Fitting a nanobody to the helices and loops of a helix-turn-helix domain

A protein surface made of helices and short loops poses a mixed chemical problem. Its hydrophobic side chains favor burial, while its exposed backbone groups need hydrogen-bond partners to replace any water that a binder displaces. The target here is a helix-turn-helix domain protein from Pelosinus, and the binder is a nanobody. All structures and binding effects are predictions from computer-generated interfaces, not measurements.

Target sequence: MSSNKLGNYIKNIRGNMSLRDFAKLCGISHTHIDSIEKGVDPRTNKTVRPTVETLNKISLGAGISIKKLVDLSMDITSDEIPLIQSKEAKCKDLIEFLKQPEVLLDGKLLTEEDKAKIKASLKIIFHDVKQEKKREKS

Starting nanobody: QVQLQESGGGLVQPGGSLRLSCIASGRTSSLFRIGWFRQVPGKERTFVSGINLSNGRIYYVNSVKGRFTISRDRAKNTVYLQMNSLKPEDTAVYYCAAVDEDTATWYWGQGTQVTVSS

Computed backbone of the complex, before any changes:
């Protein structure tokens, strides 16, 4: 059975509150809440992946940190999130992006000198990141 | 780690009023929702009213809207339920409940009896 940290958390937060009352609190249909808690649509057996909009409604309605909900949702496997595969396939090399003739930073067009400075700075930063492990993940 | 203590229950005639209080103590800093459930013998606890501590949102079940008012005194760490126009069907044990955002753990008071009868 696949991991469903988000759905389990939401079910636990709902507790003894009915699906209908909790759904009303969040402004989401009770069947949608039920699907999120189970991780699958019970009619189709397809994996349910809440949108950012849905997570925001739950956050505002139930008073839960949006960061908490997003963090929990990120434990969904890549097989359950087709857009992850699409995003990886569309990843661009940052150096190749800088080669384009019209690159803006904060609304201002970058010169070739600016691009050279950015490339040099990224080289230093990338080296340091490889030496430093992920320390801020908690 | 969190203790909830209810008070204010009792016997009242139909149309009467009661005010329930719930004092929260202990490690309350990560509680994000607190409110009231009620239980008729032989049935499950059902939601009555609650307040989101993070954004101040208040909600009621339809059967008590317009008759019950939930409020909070932050300085006293106390939540109140003002129950007006009481009906015999409001007779139940009323429980204060709160939930911790970090652990999703529910904490419950011991309950206070509300009886509405002639």
């Amino acid at each position: 059975m696949s991991s469903n940290k988000l759905g389990n958390y939401i079910k636990n937060i709902r507790g003894n509150m009915s699906l209908r009352d909790f759904a009303k609190l969040c402004g989401i249909s009770h069947t949608h809440i039920d699907s999120i808690e189970k991780g699958v649509d019970p009619r189709t057996n397809k994996t349910v992946r809440p949108t950012v909009e849905t997570l925001n409604k739950i956050s505002l309605g139930a008073g839960i940190s949006i960061k908490k909900l997003v963090d929990l949702s990120m434990d969904i496997t890549s097989d359950e999130i087709p857009l992850i595969q699409s995003k990886e396939a569309k990843c661009k090399d940052l150096i190749e992006f800088l080669k384009q003739p019209e690159v803006l930073l904060d609304g201002k067009l970058l010169t070739e000198e600016d691009k050279a400075k950015i490339k040099a700075s990224l080289k230093i930063i990338f080296h340091d990141v490889k030496q430093e492990k992920k320390r801020e993940k908690s | 780690q969190v203790q909830l203590q209810e008070s204010g229950g009792g016997l009242v005639q139909p149309g009467g009023s009661l005010r329930l209080s719930c004092i929260a103590s202990g490690r309350t800093s990560s509680l994000f929702r607190i409110g009231w459930f009620r239980q008729v013998p032989g049935k499950e606890r059902t939601f009555v009213s609650g307040i989101n501590l993070s954004n101040g949102r208040i909600y009621y079940v339809n059967s008590v809207k317009g008759r019950f008012t939930i409020s909070r005194d932050r300085a006293k760490n106390t939540v109140y339920l003002q129950m007006n126009s009481l009906k015999p069907e409001d007779t139940a044990v009323y429980y204060c409940a709160a939930v911790d955002e970090d652990t999703a753990t529910w904490y419950w008071g011991q309950g206070t009896q509300v009886t509405v009868s002639s």

Residues are numbered sequentially along each chain, not by an antibody scheme. At the outset, the nanobody's CDR3 lies against target Tyr9 and Asn12 to Gly15, CDR1 and CDR2 meet the stretch around target Gly63, and framework aromatics cover target Asn16 and Met17. Every substitution is in the nanobody, and each mutant is built from and compared with the reference, the best design so far.

The first mutant has tyrosine in place of Glu101 and lysine in place of Thr105, both in CDR3. Predicted affinity increases greatly, and this becomes the reference. Tyr101 keeps the glutamate's hydrogen bonds to target Tyr9 and the Ser65 backbone, adds one to the Ser65 side chain, and packs against target Ile64 and Lys68. Neither residue at 105 touches the target consistently, but the paired substitutions cannot be credited separately.

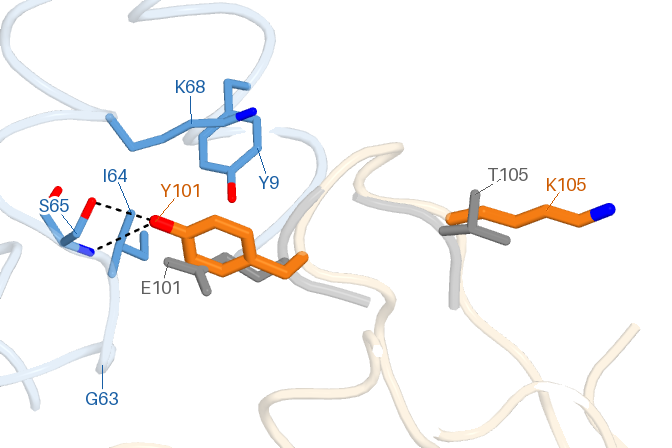
Tyrosine in place of Glu101 and lysine in place of Thr105, with target Tyr9, Ser65 and Lys68; old side chains are gray, new ones orange and target residues blue. Each close-up shows one of several predicted models, with close polar atoms joined by dashes; the description keeps to bonds found in a majority of the models.

With isoleucine in place of Phe32 in CDR1, the modelled interface improves, and the substitution is kept. The smaller side chain still rests on target Gly63 and Ile64 but no longer reaches Ile13, while nanobody Tyr59 gains contact with target Asp21. A compact hydrophobic group may let the nanobody settle more comfortably against this loop.

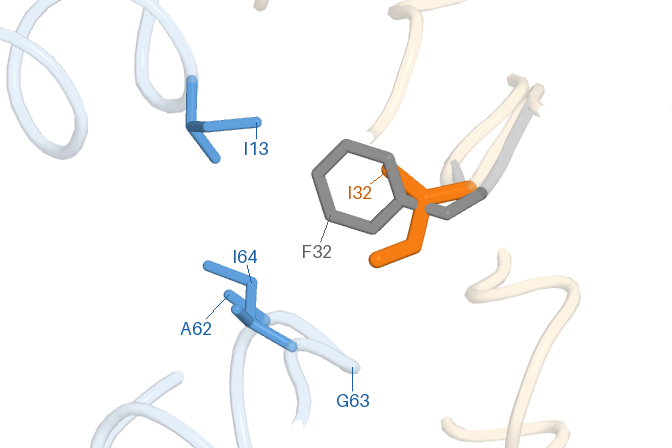
Isoleucine in place of Phe32 near target Ile13, Gly63 and Ile64, with the old binder laid onto the new pose.

Glutamate in place of Tyr101 restores the original residue and ranks higher, giving a new reference. The ring's packing on target Ile64 and Lys68 is lost, but Glu101 hydrogen-bonds to both the side chain and backbone of target Ser65, where tyrosine had retained only the side-chain bond. Nanobody Arg33 also gains a bond to the target Ala62 backbone. In this setting, polar pairing seems worth more than aromatic bulk.

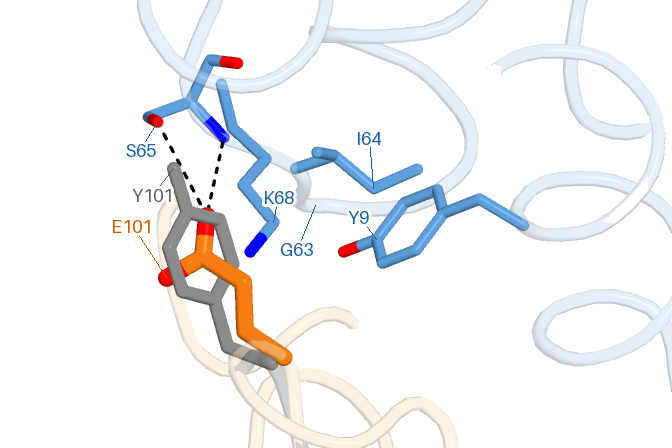
Glutamate in place of Tyr101, with target Tyr9, Ile64, Ser65 and Lys68.

When CDR2 carries glutamate in place of Asn52 and leucine in place of Asn55, the modelled interaction gets weaker. Each asparagine hydrogen-bonds to the backbone of target Leu60, whereas Glu52 merely packs on target Gly63 and Leu55 grazes Leu60. An amide can donate to a backbone carbonyl and neither replacement side chain can, which probably explains the loss.

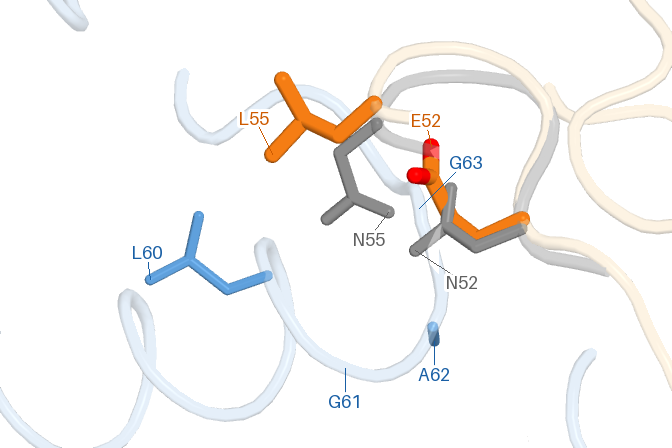
Glutamate in place of Asn52 and leucine in place of Asn55, beside target Leu60 to Gly63.

Tyrosine in place of Ile32 ranks far lower. Isoleucine sits against target Gly63 and Ile64, but the mutant yields no reliable binding arrangement to compare. A large, hydroxyl-bearing ring may be hard to accommodate there.

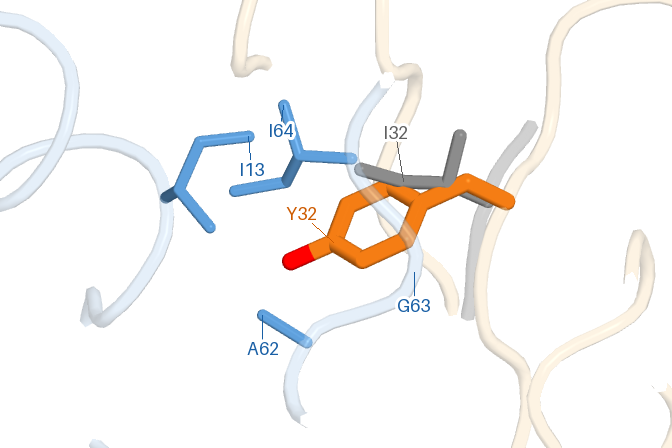
Tyrosine in place of Ile32, with target Ile13, Ala62, Gly63 and Ile64.

With phenylalanine in place of Ile32 and glutamine in place of Trp106 in CDR3, predicted affinity decreases sharply. The model cannot place this mutant with confidence. It gives up the isoleucine favored earlier, along with a tryptophan that covers target Ile13 to Gly15 and bonds to the target backbone, so either substitution could contribute.

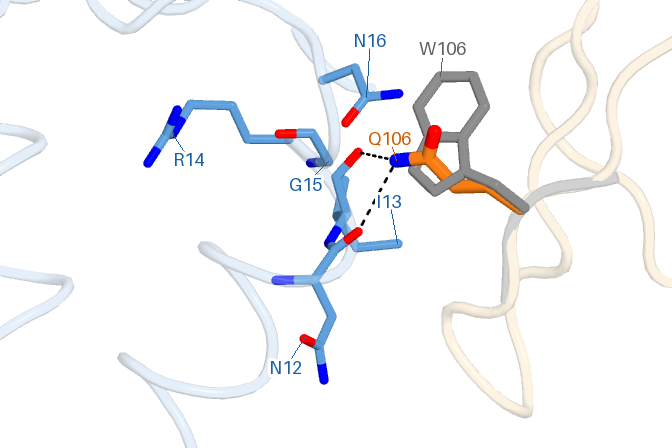
Glutamine in place of Trp106, with target Asn12 to Asn16.

Phenylalanine in place of Trp106, on its own, makes the modelled interaction much weaker. The new ring still covers target Ile13, Arg14 and Gly15, but hydrogen bonding to the backbone of Asn12 and Ile13 disappears. Nanobody Asn62 also loses its bond to target Lys24. Aromatic packing appears insufficient here without the breadth and NH donor of the indole.

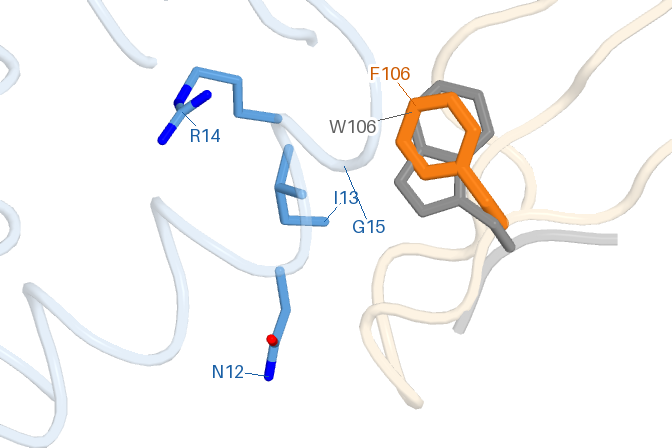
Phenylalanine in place of Trp106, with target Asn12 to Gly15.

The next mutant combines phenylalanine in place of Ile32 with phenylalanine in place of Ser54 in CDR2, and it ranks far lower. Both original residues lie by target Gly63, the serine only just in contact. The added rings might crowd this loop, but the mutant's placement is too uncertain to tell.

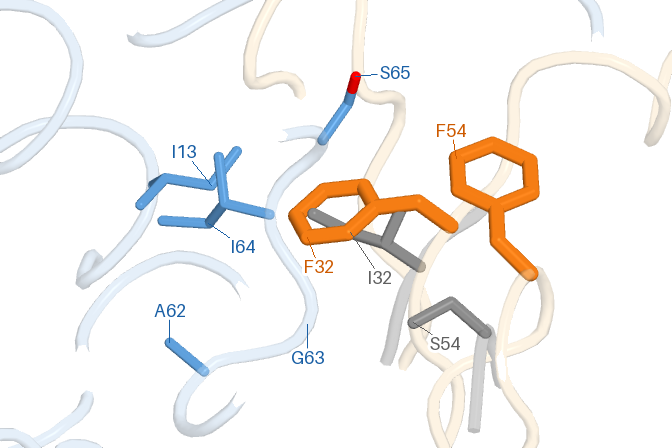
Phenylalanine in place of both Ile32 and Ser54, near target Ile13 and Ala62 to Ser65.

Tyrosine in place of Ser54, together with phenylalanine in place of Tyr59 in CDR2, leaves predicted affinity about the same, so the reference stands. Tyr54 packs on target Gly63, and Phe59 keeps the contact with target Leu25 while adding Lys24. A ring can therefore fit at 54, although the extra packing brings no net gain.

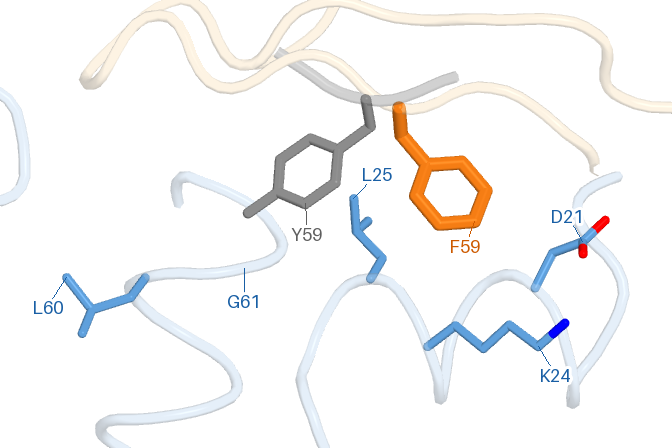
Phenylalanine in place of Tyr59, with target Asp21, Lys24 and Leu25.

Given leucine in place of Ile32 and tyrosine in place of Ser54, the modelled interface deteriorates greatly. Leu32 reaches target Ile13 as well as Gly63 and Ile64, and Tyr54, like the serine, only brushes Gly63. Nanobody Arg33 loses its hold on target Leu25 and Ala62. Since Tyr54 is tolerated in the previous mutant, leucine's shape is the likelier cause, though it is not tested alone.

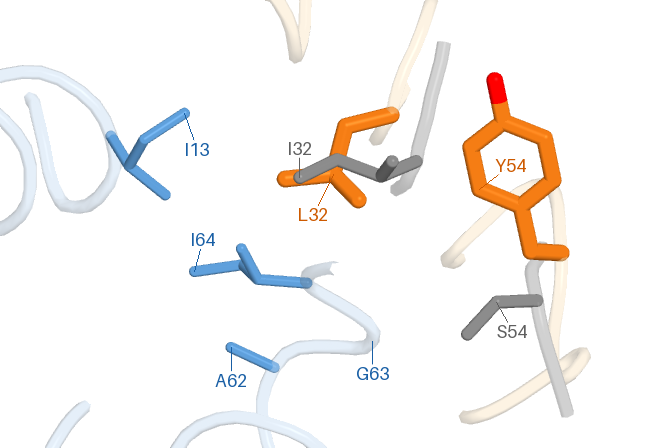
Leucine in place of Ile32 and tyrosine in place of Ser54, near target Ile13, Gly63 and Ile64.

Tryptophan in place of Glu101, with glutamate in place of Asp102 in CDR3, ranks far lower. Trp101 packs on target Lys68 but no longer bonds to Ser65, and nanobody Ile32 comes away from target Gly63 and Ile64. Position 102 goes from a glancing contact with Lys68 to a hydrogen bond through its own backbone, which evidently does not compensate.

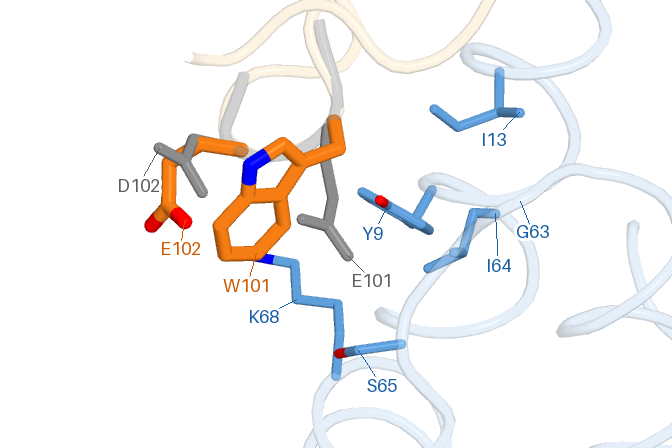
Tryptophan in place of Glu101 and glutamate in place of Asp102, with target Tyr9, Ser65 and Lys68.

Valine in place of Ile32 ranks about level with the reference and is not adopted. The shorter side chain keeps target Gly63 and lets go of Ile64. Valine and isoleucine both branch at the beta carbon, unlike leucine and the aromatics, suggesting that this compact shape matters more than reach.

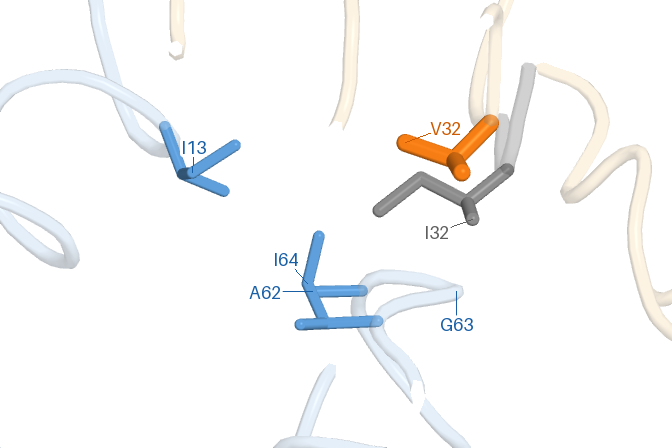
Valine in place of Ile32, with target Ile13, Gly63 and Ile64.

With phenylalanine in place of Ile32 and alanine in place of Asn52, predicted affinity decreases. Phe32 extends its packing to target Ile13 and Ala62, but Ala52 cannot reproduce the bond to the target Leu60 backbone, and nanobody Arg33 loses its bond to Ala62. Broader packing seems a poor exchange for those bonds, although the substitutions' effects cannot be separated.

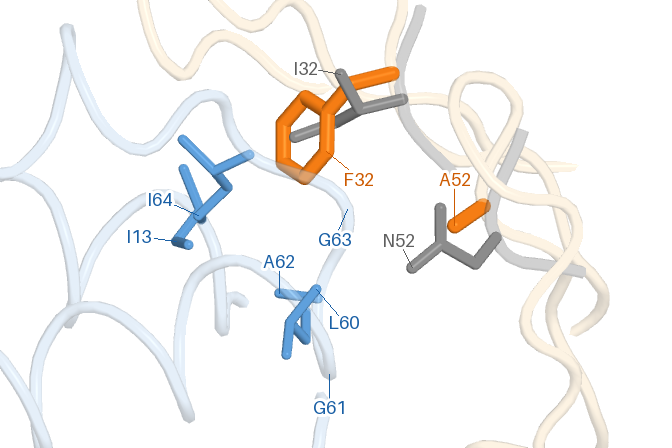
Phenylalanine in place of Ile32 and alanine in place of Asn52, with target Ile13 and Leu60 to Ile64.

Valine in place of Gly26 in CDR1 leaves the modelled interaction essentially unchanged. Neither residue makes lasting contact with the target, and the reference is retained.

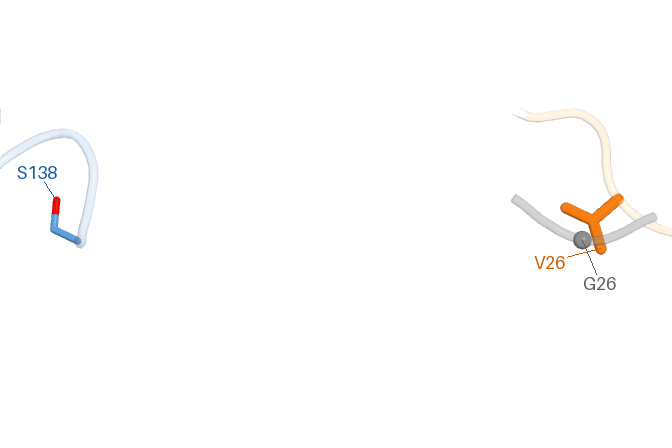
Valine in place of Gly26, with target Ser138.

For tryptophan in place of Glu101 alone, predicted affinity decreases steeply. The backbone bond to target Tyr9 survives and the ring packs on Lys68, but bonding to Ser65 is again lost. Nanobody Arg33 and Asn52 also lose their bonds to target Ala62 and Leu60, respectively, and a new salt bridge from nanobody Asp102 to target Lys68 does not make up the difference. Glutamate and tyrosine both engage Ser65, so tryptophan's failure to do so is a plausible cause.

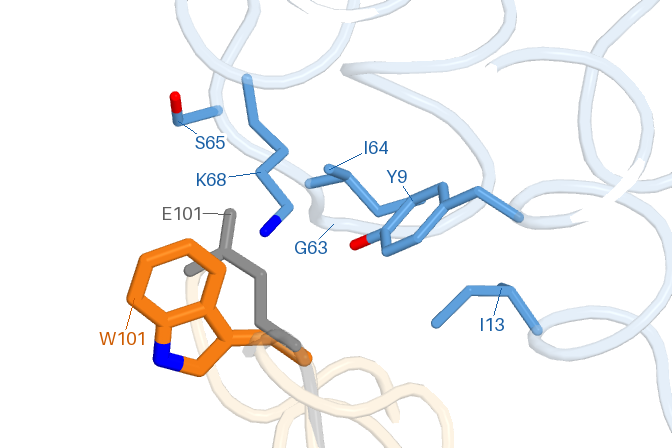
Tryptophan in place of Glu101, with target Tyr9, Ser65 and Lys68.

Phenylalanine in place of Tyr59, by itself, neither raises nor lowers the ranking appreciably and is not kept. The ring still packs on target Leu25 and adds Lys24, while nanobody Asn62 loses its bond to that lysine. The hydroxyl appears dispensable.

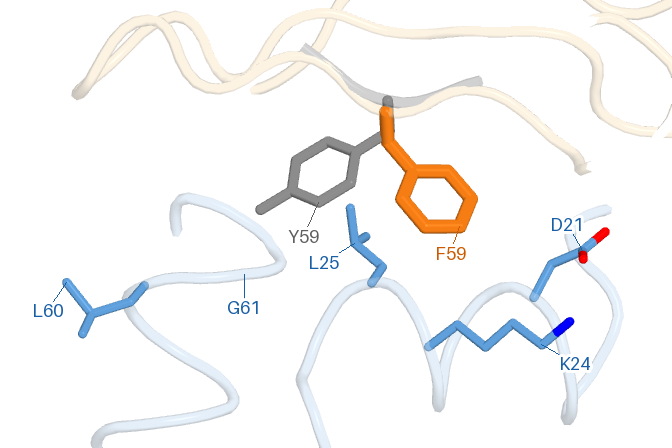
Phenylalanine in place of Tyr59, with target Asp21, Lys24 and Leu25.

The best design overall is the third mutant, which differs from the start by isoleucine in place of Phe32 and lysine in place of Thr105. It ranks far higher than the starting nanobody, and its interface is predicted with confidence. The contacts do not explain what, if anything, Lys105 contributes.

Final nanobody: QVQLQESGGGLVQPGGSLRLSCIASGRTSSLIRIGWFRQVPGKERTFVSGINLSNGRIYYVNSVKGRFTISRDRAKNTVYLQMNSLKPEDTAVYYCAAVDEDTAKWYWGQGTQVTVSS

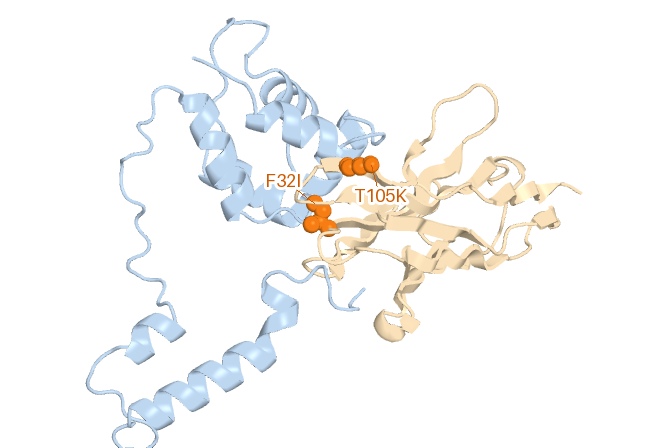
The whole final complex, with the target pale blue, the binder pale orange and the side chains that differ from the start as orange spheres.

For this target, the predictions favor hydrogen bonds to exposed backbone, supported by closely fitted packing. On the nanobody, that means tryptophan at 106 against target Asn12 to Gly15, glutamate at 101 for target Ser65, and isoleucine or valine at 32 beside target Gly63. Asparagines at 52 and 55 for target Leu60 are best retained, while either tyrosine or phenylalanine serves at 59 over target Leu25. Nanobody Arg33, which bonds to target Ile13 and Ala62, and Phe37, Phe47 and Trp108, which cover target Asn16 and Met17, also carry the modelled interface, though none is varied here. The predictions disfavor aromatics and probably leucine at 32, tryptophan at 101, phenylalanine at 106, and extra hydrophobic contact gained at the cost of hydrogen bonds to the target backbone.